The target was a RES domain-containing protein from Bacillus.

Target sequence: MVRKTSYKEKKELQKQQLHRIIREKGNPWYHGTSITAAELIGVEGFKKNFGQLGTAFYITDSIKYAKKCEKGNGAILELNIVDFSQILLTPIIENAQYAQEVERNYKHIVDEMLNDEKVTKIDYIQYWAEKVKGLKGYGTVSNYKEDAPIKLAVYDTKILEVNNRNVIFSK

Starting binder sequence: MTEEQRKEAIRILEGFREEFPNVYLPVGDDLADIELLSNLDFVVQKFPGSSVYKKAKKAYEEIKRDQ

A model of the two together, with the target as the first chain:
Amino acid sequence: MVRKTSYKEKKELQKQQLHRIIREKGNPWYHGTSITAAELIGVEGFKKNFGQLGTAFYITDSIKYAKKCEKGNGAILELNIVDFSQILLTPIIENAQYAQEVERNYKHIVDEMLNDEKVTKIDYIQYWAEKVKGLKGYGTVSNYKEDAPIKLAVYDTKILEVNNRNVIFSK
Amino acid sequence: MTEEQRKEAIRILEGFREEFPNVYLPVGDDLADIELLSNLDFVVQKFPGSSVYKKAKKAYEEIKRDQ
Repeated sequence: MVRKTSYKEKKELQKQQLHRIIREKGNPWYHGTSITAAELIGVEGFKKNFGQLGTAFYITDSIKYAKKCEKGNGAILELNIVDFSQILLTPIIENAQYAQEVERNYKHIVDEMLNDEKVTKIDYIQYWAEKVKGLKGYGTVSNYKEDAPIKLAVYDTKILEVNNRNVIFSK
Repeated sequence: MTEEQRKEAIRILEGFREEFPNVYLPVGDDLADIELLSNLDFVVQKFPGSSVYKKAKKAYEEIKRDQ
């Protein structure tokens, strides 16, 4: 017997599908950066950047997408994720509700963490992902389809290994 | 979003990337409209001092009004 699924059940199934997509996609992943940062990775580690999902090490499954993040004589790192267990994807449109949840419940904590700086939706999203959900990596998609490039904000770079140490010019 | 609004958004965001090369902001013709709109919102919220702020704010508001 096949039952019609409720709207809530359909949404939950779609979220489960997104989570499985990340694990099934596997490796490798890419990061566009400067030549200097790529050469210093063994000494200085992964350098985080500010972006739409907060301060993180940003990676993508698309080398073409990684090239869009570099200008001139940059580099592309090839990376493996070694632990997928605490990585989540959500539709990008849902970020507003996650930020609102944090603002309602944790505003005082986030405000203290960011002393002298204006707190924005982005700060709440990072707090939600990293502290409320306990994620080591978080990404958004514009739709539920597998074929779109995925970007991940990696908050705990211990889940990453450099797969290819050769610097590749983006030009 | 119209094709012309889409092209203007890409131009604005490319200008932002030239000004702030160390900020993670992917831009390209293969991004979905909602991603481009989210990128404009990001610039408006976090970078009011950027050279493209006024253009980004105007573009964002026009696109949102049309939705």

All structures and binding outcomes described here were computational predictions, and none was checked by experiment.

## Mutant 1

Leu31→Met altered a binder loop residue that had rested against target Tyr65. The mutant ranked better than the starting design and became the reference. Met31 lay against target Lys68 instead, perhaps because its longer, unbranched side chain could reach the aliphatic stem of that lysine.

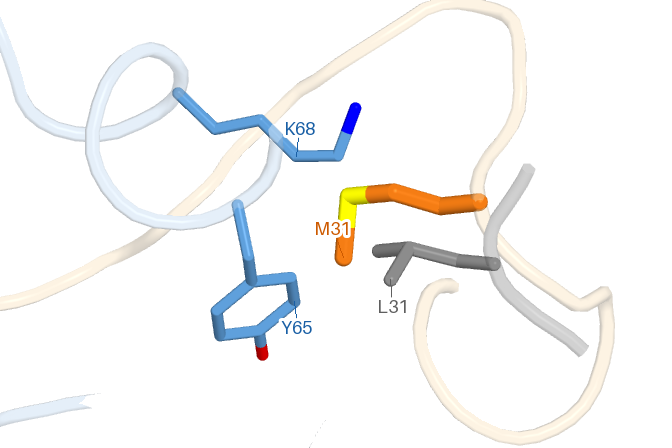
Leu31→Met near target Tyr65 and Lys68, with the old side chain gray, the new one orange and target residues blue. Here and below, any dashes link polar atoms that lie close in one sampled model; the description keeps to bonds found in a majority of the models.

## Mutant 2

Ile34→Glu/Asn39→Asp placed acids in binder helix 2, where Ile34 had grazed target Ile92, Ile93 and Ser142, and Asn39 had hydrogen-bonded to target Gln52. The pair was predicted to be beneficial and was carried forward as the reference. Glu34 leaned on target Tyr144, while Asp39 only brushed Gln52 and Lys151. Binder Glu18 also gained a salt bridge to target Lys71. Added negative charge may have suited this lysine-rich surface, although neither substitution could be credited alone.

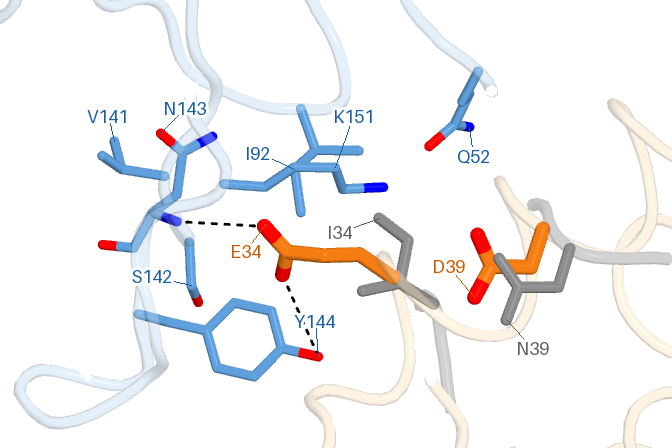
Ile34→Glu/Asn39→Asp, with target Gln52, Ile92, Ser142, Tyr144 and Lys151.

## Mutant 3

Gly28→Arg added a long, basic side chain at a loop position that had made only glancing contact with target Lys68. The mutant ranked far worse than the reference. Arg28 met target Tyr65, but binder Asp30 lost its salt bridge to Lys68. Positive charge beside that lysine, or the loss of glycine's backbone freedom, may have disturbed the loop.

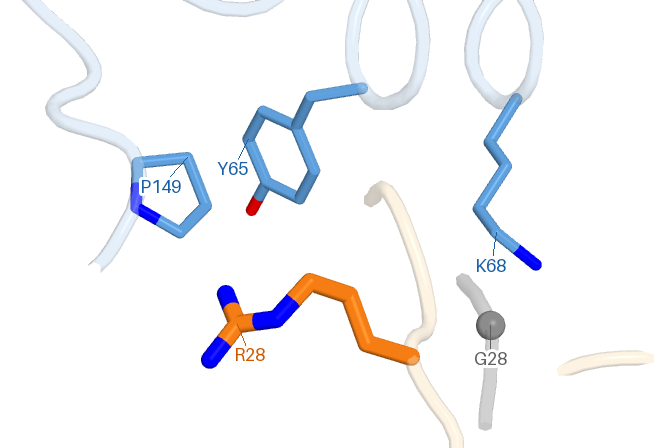
Gly28→Arg, with target Tyr65, Lys68 and Pro149.

## Mutant 4

The substitutions were Arg17→Lys/Tyr24→Ala/Asp30→Met/Phe47→Gln. Arg17, in helix 1, had hydrogen-bonded to the backbone of target Lys68 and Cys69. Among the loop residues, Tyr24 had paired its backbone with target Phe50 and contacted Tyr58, Cys69 and Lys151; Asp30 had formed salt bridges with target Lys64 and Lys68; and Phe47 had touched Phe50.

By the model, this mutant was far less likely to bind, and it could not be placed reliably on the target. Removing the aromatic rings was a plausible cause, but the effects could not be separated.

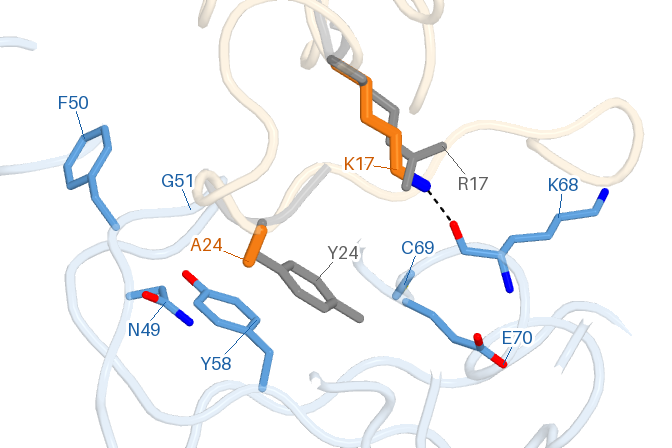
Tyr24→Ala and Arg17→Lys, with target Phe50, Tyr58, Lys68 and Cys69.

## Mutant 5

Glu34→His replaced the helix 2 acid that lay against target Tyr144. The substitution was predicted to be deleterious. His34 contacted and hydrogen-bonded to target Ser142 instead, while binder Tyr24 lost touch with target Lys151. The new bond apparently did not make up for the lost contacts or negative charge.

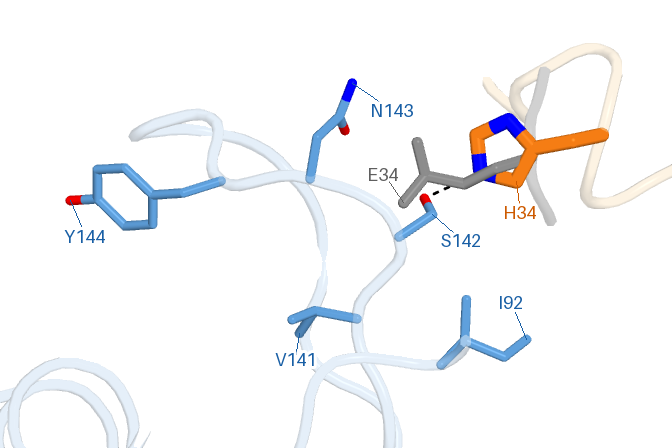
Glu34→His, with target Ser142, Asn143 and Tyr144.

## Mutant 6

Glu18→Asp/Glu34→Lys shortened the helix 1 partner of target Lys71 and reversed the charge beside target Tyr144. The result was expected to be a weaker binder than the reference. Asp18 kept the salt bridge and Lys34 still touched Tyr144, although binder Tyr24 again lost target Lys151. Charge reversal was a reasonable suspect, consistent with mutant 5, but was not tested alone.

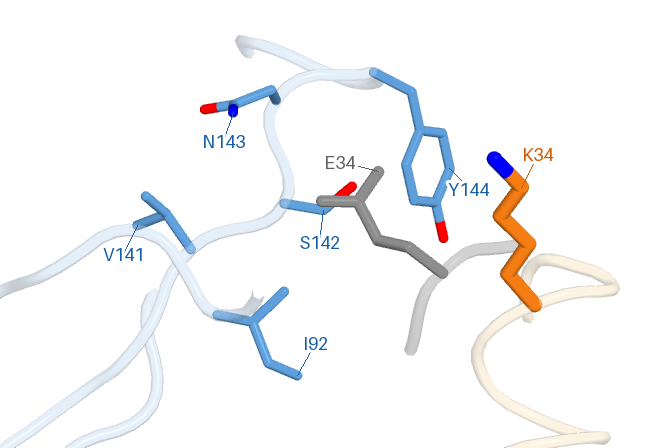
Glu34→Lys, with target Ile92, Ser142 and Tyr144.

## Mutant 7

Glu18→Asn/Tyr24→Phe neutralized the acid paired with target Lys71 and removed the hydroxyl from the loop ring touching target Tyr58, Cys69 and Lys151. This combination ranked far worse. Asn18 offered Lys71 a hydrogen bond in place of the salt bridge. Phe24 retained the backbone pairing with target Phe50 and the Tyr58 contact, but lost Cys69 and Lys151. The hydroxyl may have helped seat the ring, though the lost charge could also have contributed.

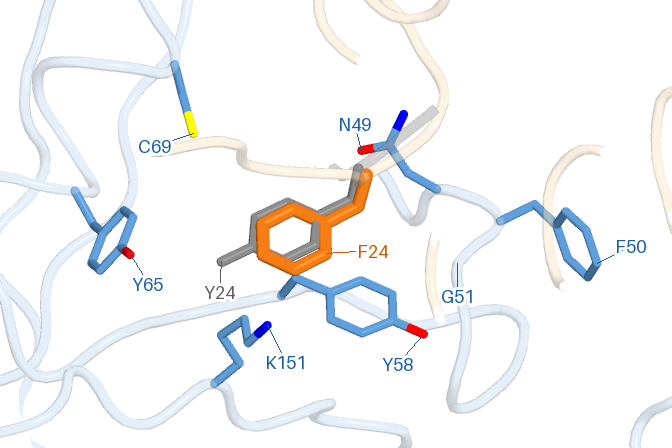
Tyr24→Phe, with target Phe50, Tyr58, Cys69 and Lys151.

## Mutant 8

Glu18→Arg reversed the charge of the helix 1 residue paired with target Lys71. The model judged the mutant less likely to bind. Arg18 found no lasting partner, and binder Lys46 lost its salt bridge to target Asp123. Repulsion from Lys71 probably outweighed a new hydrogen bond between that lysine and binder Asn22.

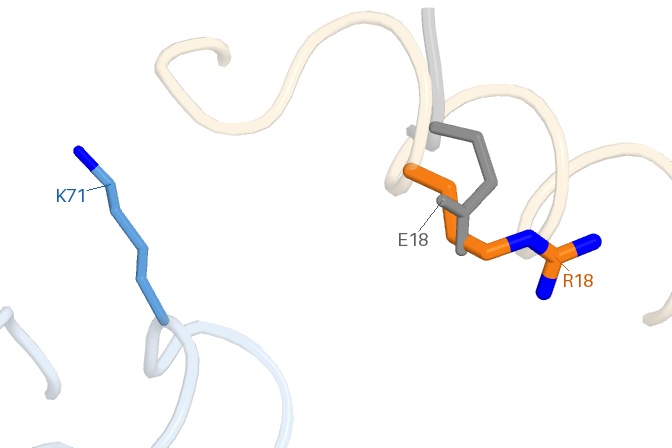
Glu18→Arg, with target Lys71.

## Mutant 9

Asp30→Tyr/Glu34→Leu/Asp39→Asn/Phe47→Tyr spanned helix 2 and its flanking loops. Asp30 had engaged target Lys64, Lys68 and Lys145, Glu34 had touched Tyr144, Asp39 had skimmed Gln52 and Lys151, and Phe47 had rested on Phe50. The set was predicted to be strongly deleterious, and no dependable bound arrangement emerged. Stripping several acids from a binder facing so many lysines may have been responsible, as may the added bulk.

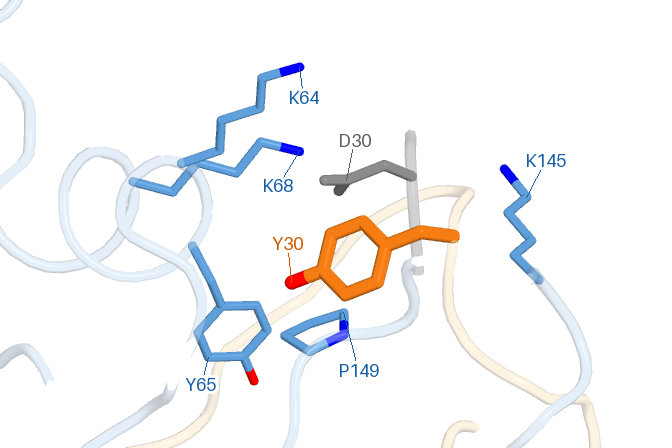
Asp30→Tyr, with target Lys64, Tyr65, Lys68 and Lys145.

## Mutant 10

Tyr24→Asp/Met31→Asp put acids in the loop before helix 2. Tyr24 had lain among target Phe50, Tyr58, Cys69 and Lys151, whereas Met31 by then only grazed target Lys145. A far weaker binder was expected, with its position on the target left uncertain. Aspartate probably could not fill the space of the tyrosine ring, and negative charge was evidently not helpful everywhere.

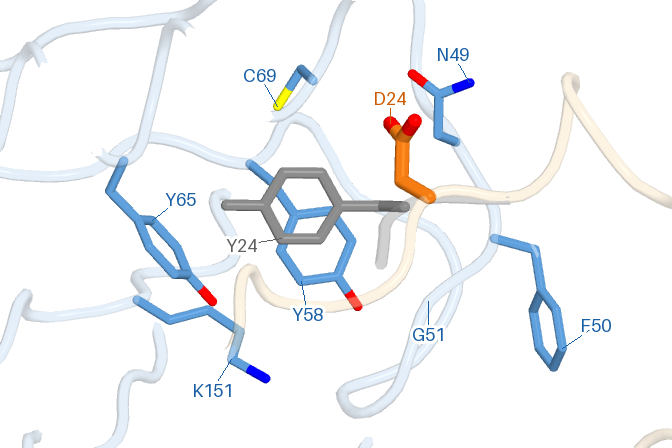
Tyr24→Asp laid onto the earlier design's pose, with target Phe50, Tyr58, Cys69 and Lys151.

## Mutant 11

Asn22→His/Tyr24→Phe/Lys46→Arg/Phe47→Leu changed residues around target Phe50. In the binder loops, Asn22 and Tyr24 had made backbone hydrogen bonds to target Asn49 and Phe50, respectively, and Phe47 had touched Phe50. Lys46, in helix 2, had contacted target Phe50, Thr120 and Ile122 and paired with Asp123.

The mutant ranked far worse and yielded no trustworthy complex. It shared Tyr24→Phe with mutant 7, which strengthened the suspicion against that substitution without isolating it.

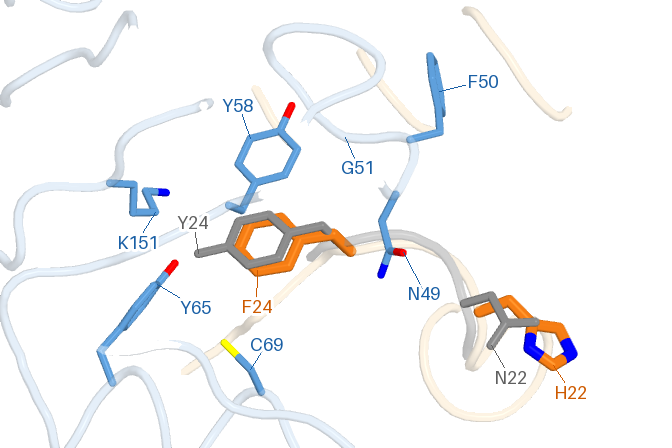
Tyr24→Phe and Asn22→His, with target Asn49, Phe50, Tyr58 and Cys69.

## Mutant 12

Glu35→Ile/Lys46→Tyr altered helix 2. Glu35 had hydrogen-bonded to target Tyr65 and formed a salt bridge with Lys151, while Lys46 had spanned target Phe50, Thr120, Ile122 and Asp123. Binding was predicted to be weaker. Ile35 made only marginal contacts, and Tyr46 kept Thr120 and Ile122 but lost Phe50 and Asp123. Isoleucine could not reproduce the glutamate's polar bonds, and a rigid ring may have fitted position 46 less well than a flexible chain.

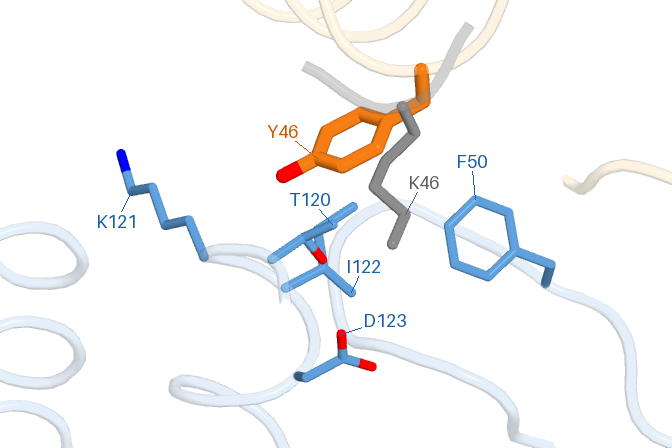
Lys46→Tyr, with target Phe50, Thr120, Ile122 and Asp123.

## Mutant 13

Pro26→Gln replaced a loop residue nestled against target Tyr65 and Lys68. By the model, binding became far less likely. Gln26 retained only the Tyr65 contact, and the salt bridge from binder Glu18 to target Lys71 disappeared. Proline's constrained backbone had probably helped hold the loop in shape.

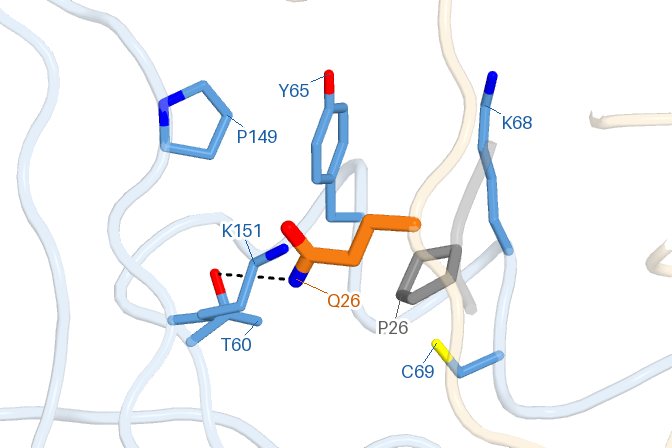
Pro26→Gln, with target Tyr65, Lys68 and Cys69.

## Mutant 14

Glu18→His/Asp30→Glu/Glu34→Asp/Glu35→Tyr changed acids in both helices and the intervening loop. On the target, Glu18 had engaged Lys71, Asp30 Lys64 and Lys68, Glu34 Tyr144, and Glu35 Tyr65 and Lys151.

The combination ranked worse. Tyr35 made extensive contacts, including hydrogen bonds to the backbone of target Thr140, Ser142 and Pro149, and Asp34 bonded to Ser142 and Asn143. However, the salt bridges from binder positions 18, 30 and 35 were all gone, which may have outweighed those gains.

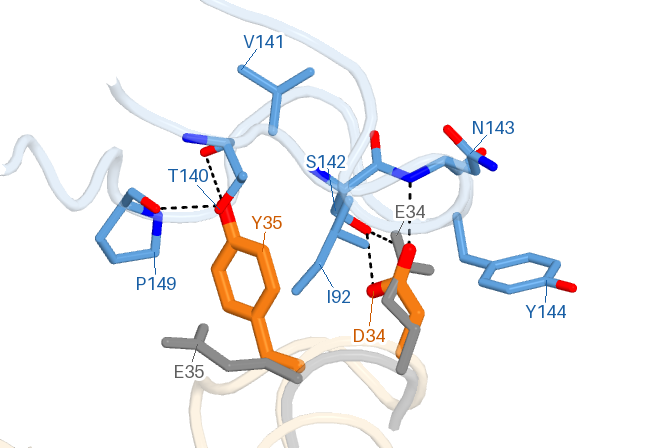
Glu35→Tyr and Glu34→Asp, with target Ile92, Thr140, Ser142, Tyr144 and Pro149.

## Mutant 15

Asp30→Leu removed the loop carboxylate that bridged target Lys64 and Lys68. The substitution was predicted to be neutral and was not retained. Leu30 settled against target Lys64, Tyr65, Lys68 and Cys69, and binder Tyr24 gained a hydrogen bond to target Glu70. These contacts apparently offset the lost salt bridges, including that of binder Glu18, so an acid was not essential at position 30.

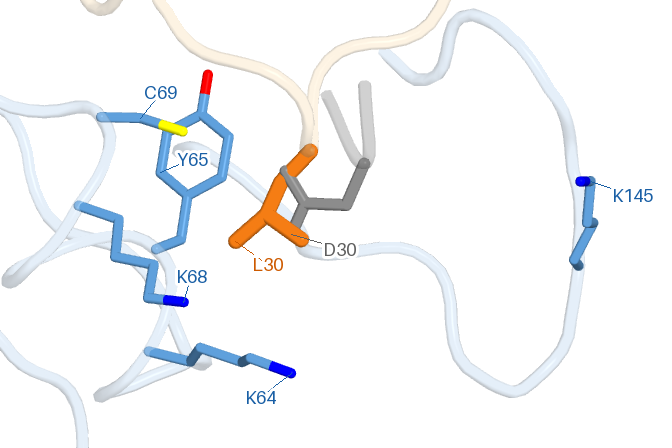
Asp30→Leu, with target Lys64, Tyr65, Lys68 and Cys69.

## Mutant 16

Asp33→Asn neutralized a helix 2 residue that had no persistent partner on the target. The mutant ranked worse. Asn33 likewise stayed out of contact, and the small shifts elsewhere did not explain the result. Weaker long-range attraction to the target's lysines was one possibility.

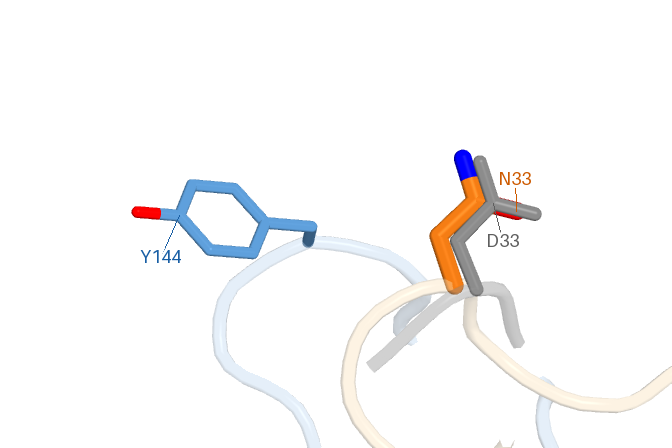
Asp33→Asn, with target Tyr144.

## Mutant 17

Val23→Thr/Ser38→Leu/Gln45→Glu/Lys46→Met combined a loop substitution with changes in helix 2. Val23 had grazed target Phe50, Ser38 had hydrogen-bonded to Gln52, and Gln45 had brushed Thr120 and Lys121. Lys46 had contacted target Phe50, Thr120, Ile122 and Asp123.

The mutant was expected to be a stronger binder and became the reference. Thr23 sat more closely against Phe50, Leu38 reached target Ile92 while bonding to Gln52 through its backbone, and Glu45 formed a salt bridge with Lys121. Met46 kept the lysine's nonpolar contacts without the Asp123 bridge. Binder Arg17 and Tyr24 hydrogen-bonded to target Glu70, while binder Glu18 lost Lys71. Better nonpolar and charge complementarity probably both contributed, but no substitution was isolated.

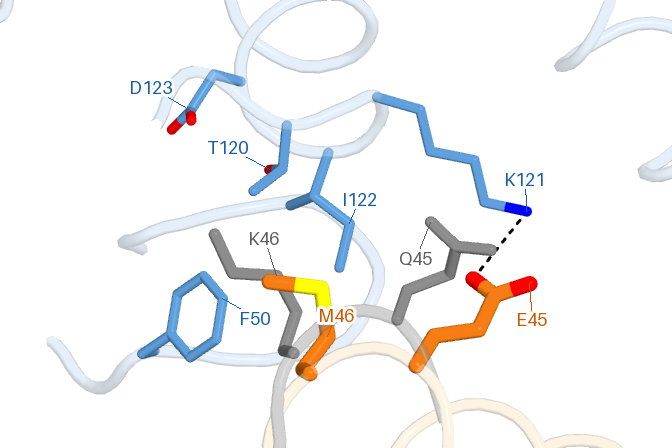
Lys46→Met and Gln45→Glu, with target Phe50, Thr120, Lys121, Ile122 and Asp123.

## Final design

Mutant 17 was the best design overall and ranked far better than the start, with a confidently predicted interface. It carried Val23→Thr/Leu31→Met/Ile34→Glu/Ser38→Leu/Asn39→Asp/Gln45→Glu/Lys46→Met.

Final binder sequence: MTEEQRKEAIRILEGFREEFPNTYLPVGDDMADEELLLDLDFVVEMFPGSSVYKKAKKAYEEIKRDQ

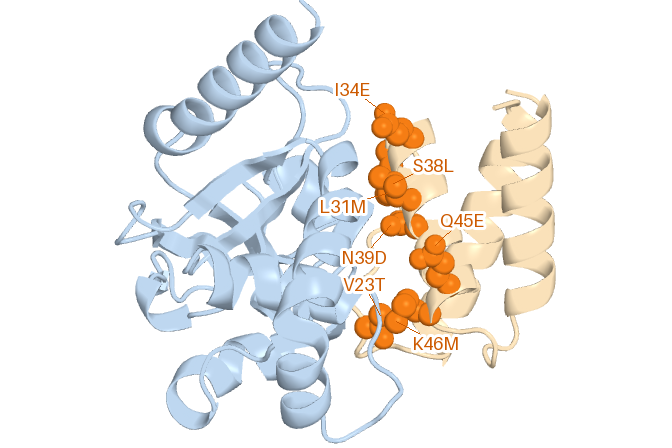
The final complex, with the target pale blue, the binder pale orange and side chains that differ from the start shown as orange spheres.

## What the predictions favored

The predictions favored a well-shaped binder loop, with Asn22, Tyr24 and Val27 bonded through their backbones to target Asn49, Phe50 and Cys69. Tyrosine appeared best at position 24, against target Tyr58 and Glu70: every mutant lacking it ranked far worse, although all carried other substitutions. Single substitutions supported keeping Pro26, avoiding arginine in place of Gly28, and choosing methionine over leucine at 31.

Around target Phe50 and Ile122, the favored surface was largely nonpolar, built from binder Phe42, Met46 and Phe47, with Thr23 also touching Phe50 and Leu38 covering target Ile92. Acids suited the surrounding lysines, with binder Glu14, Asp30, Glu35 and Glu45 pairing with target Lys71, Lys64, Lys151 and Lys121, respectively. Leucine served equally well at 30, while Asp33 and Glu34 were preferred to the single replacements tried.

The predictions disfavored adding positive charge near the target's lysines, removing several acids together, and giving up the polar bonds of Glu35. Additional contacts alone did not ensure a better rank.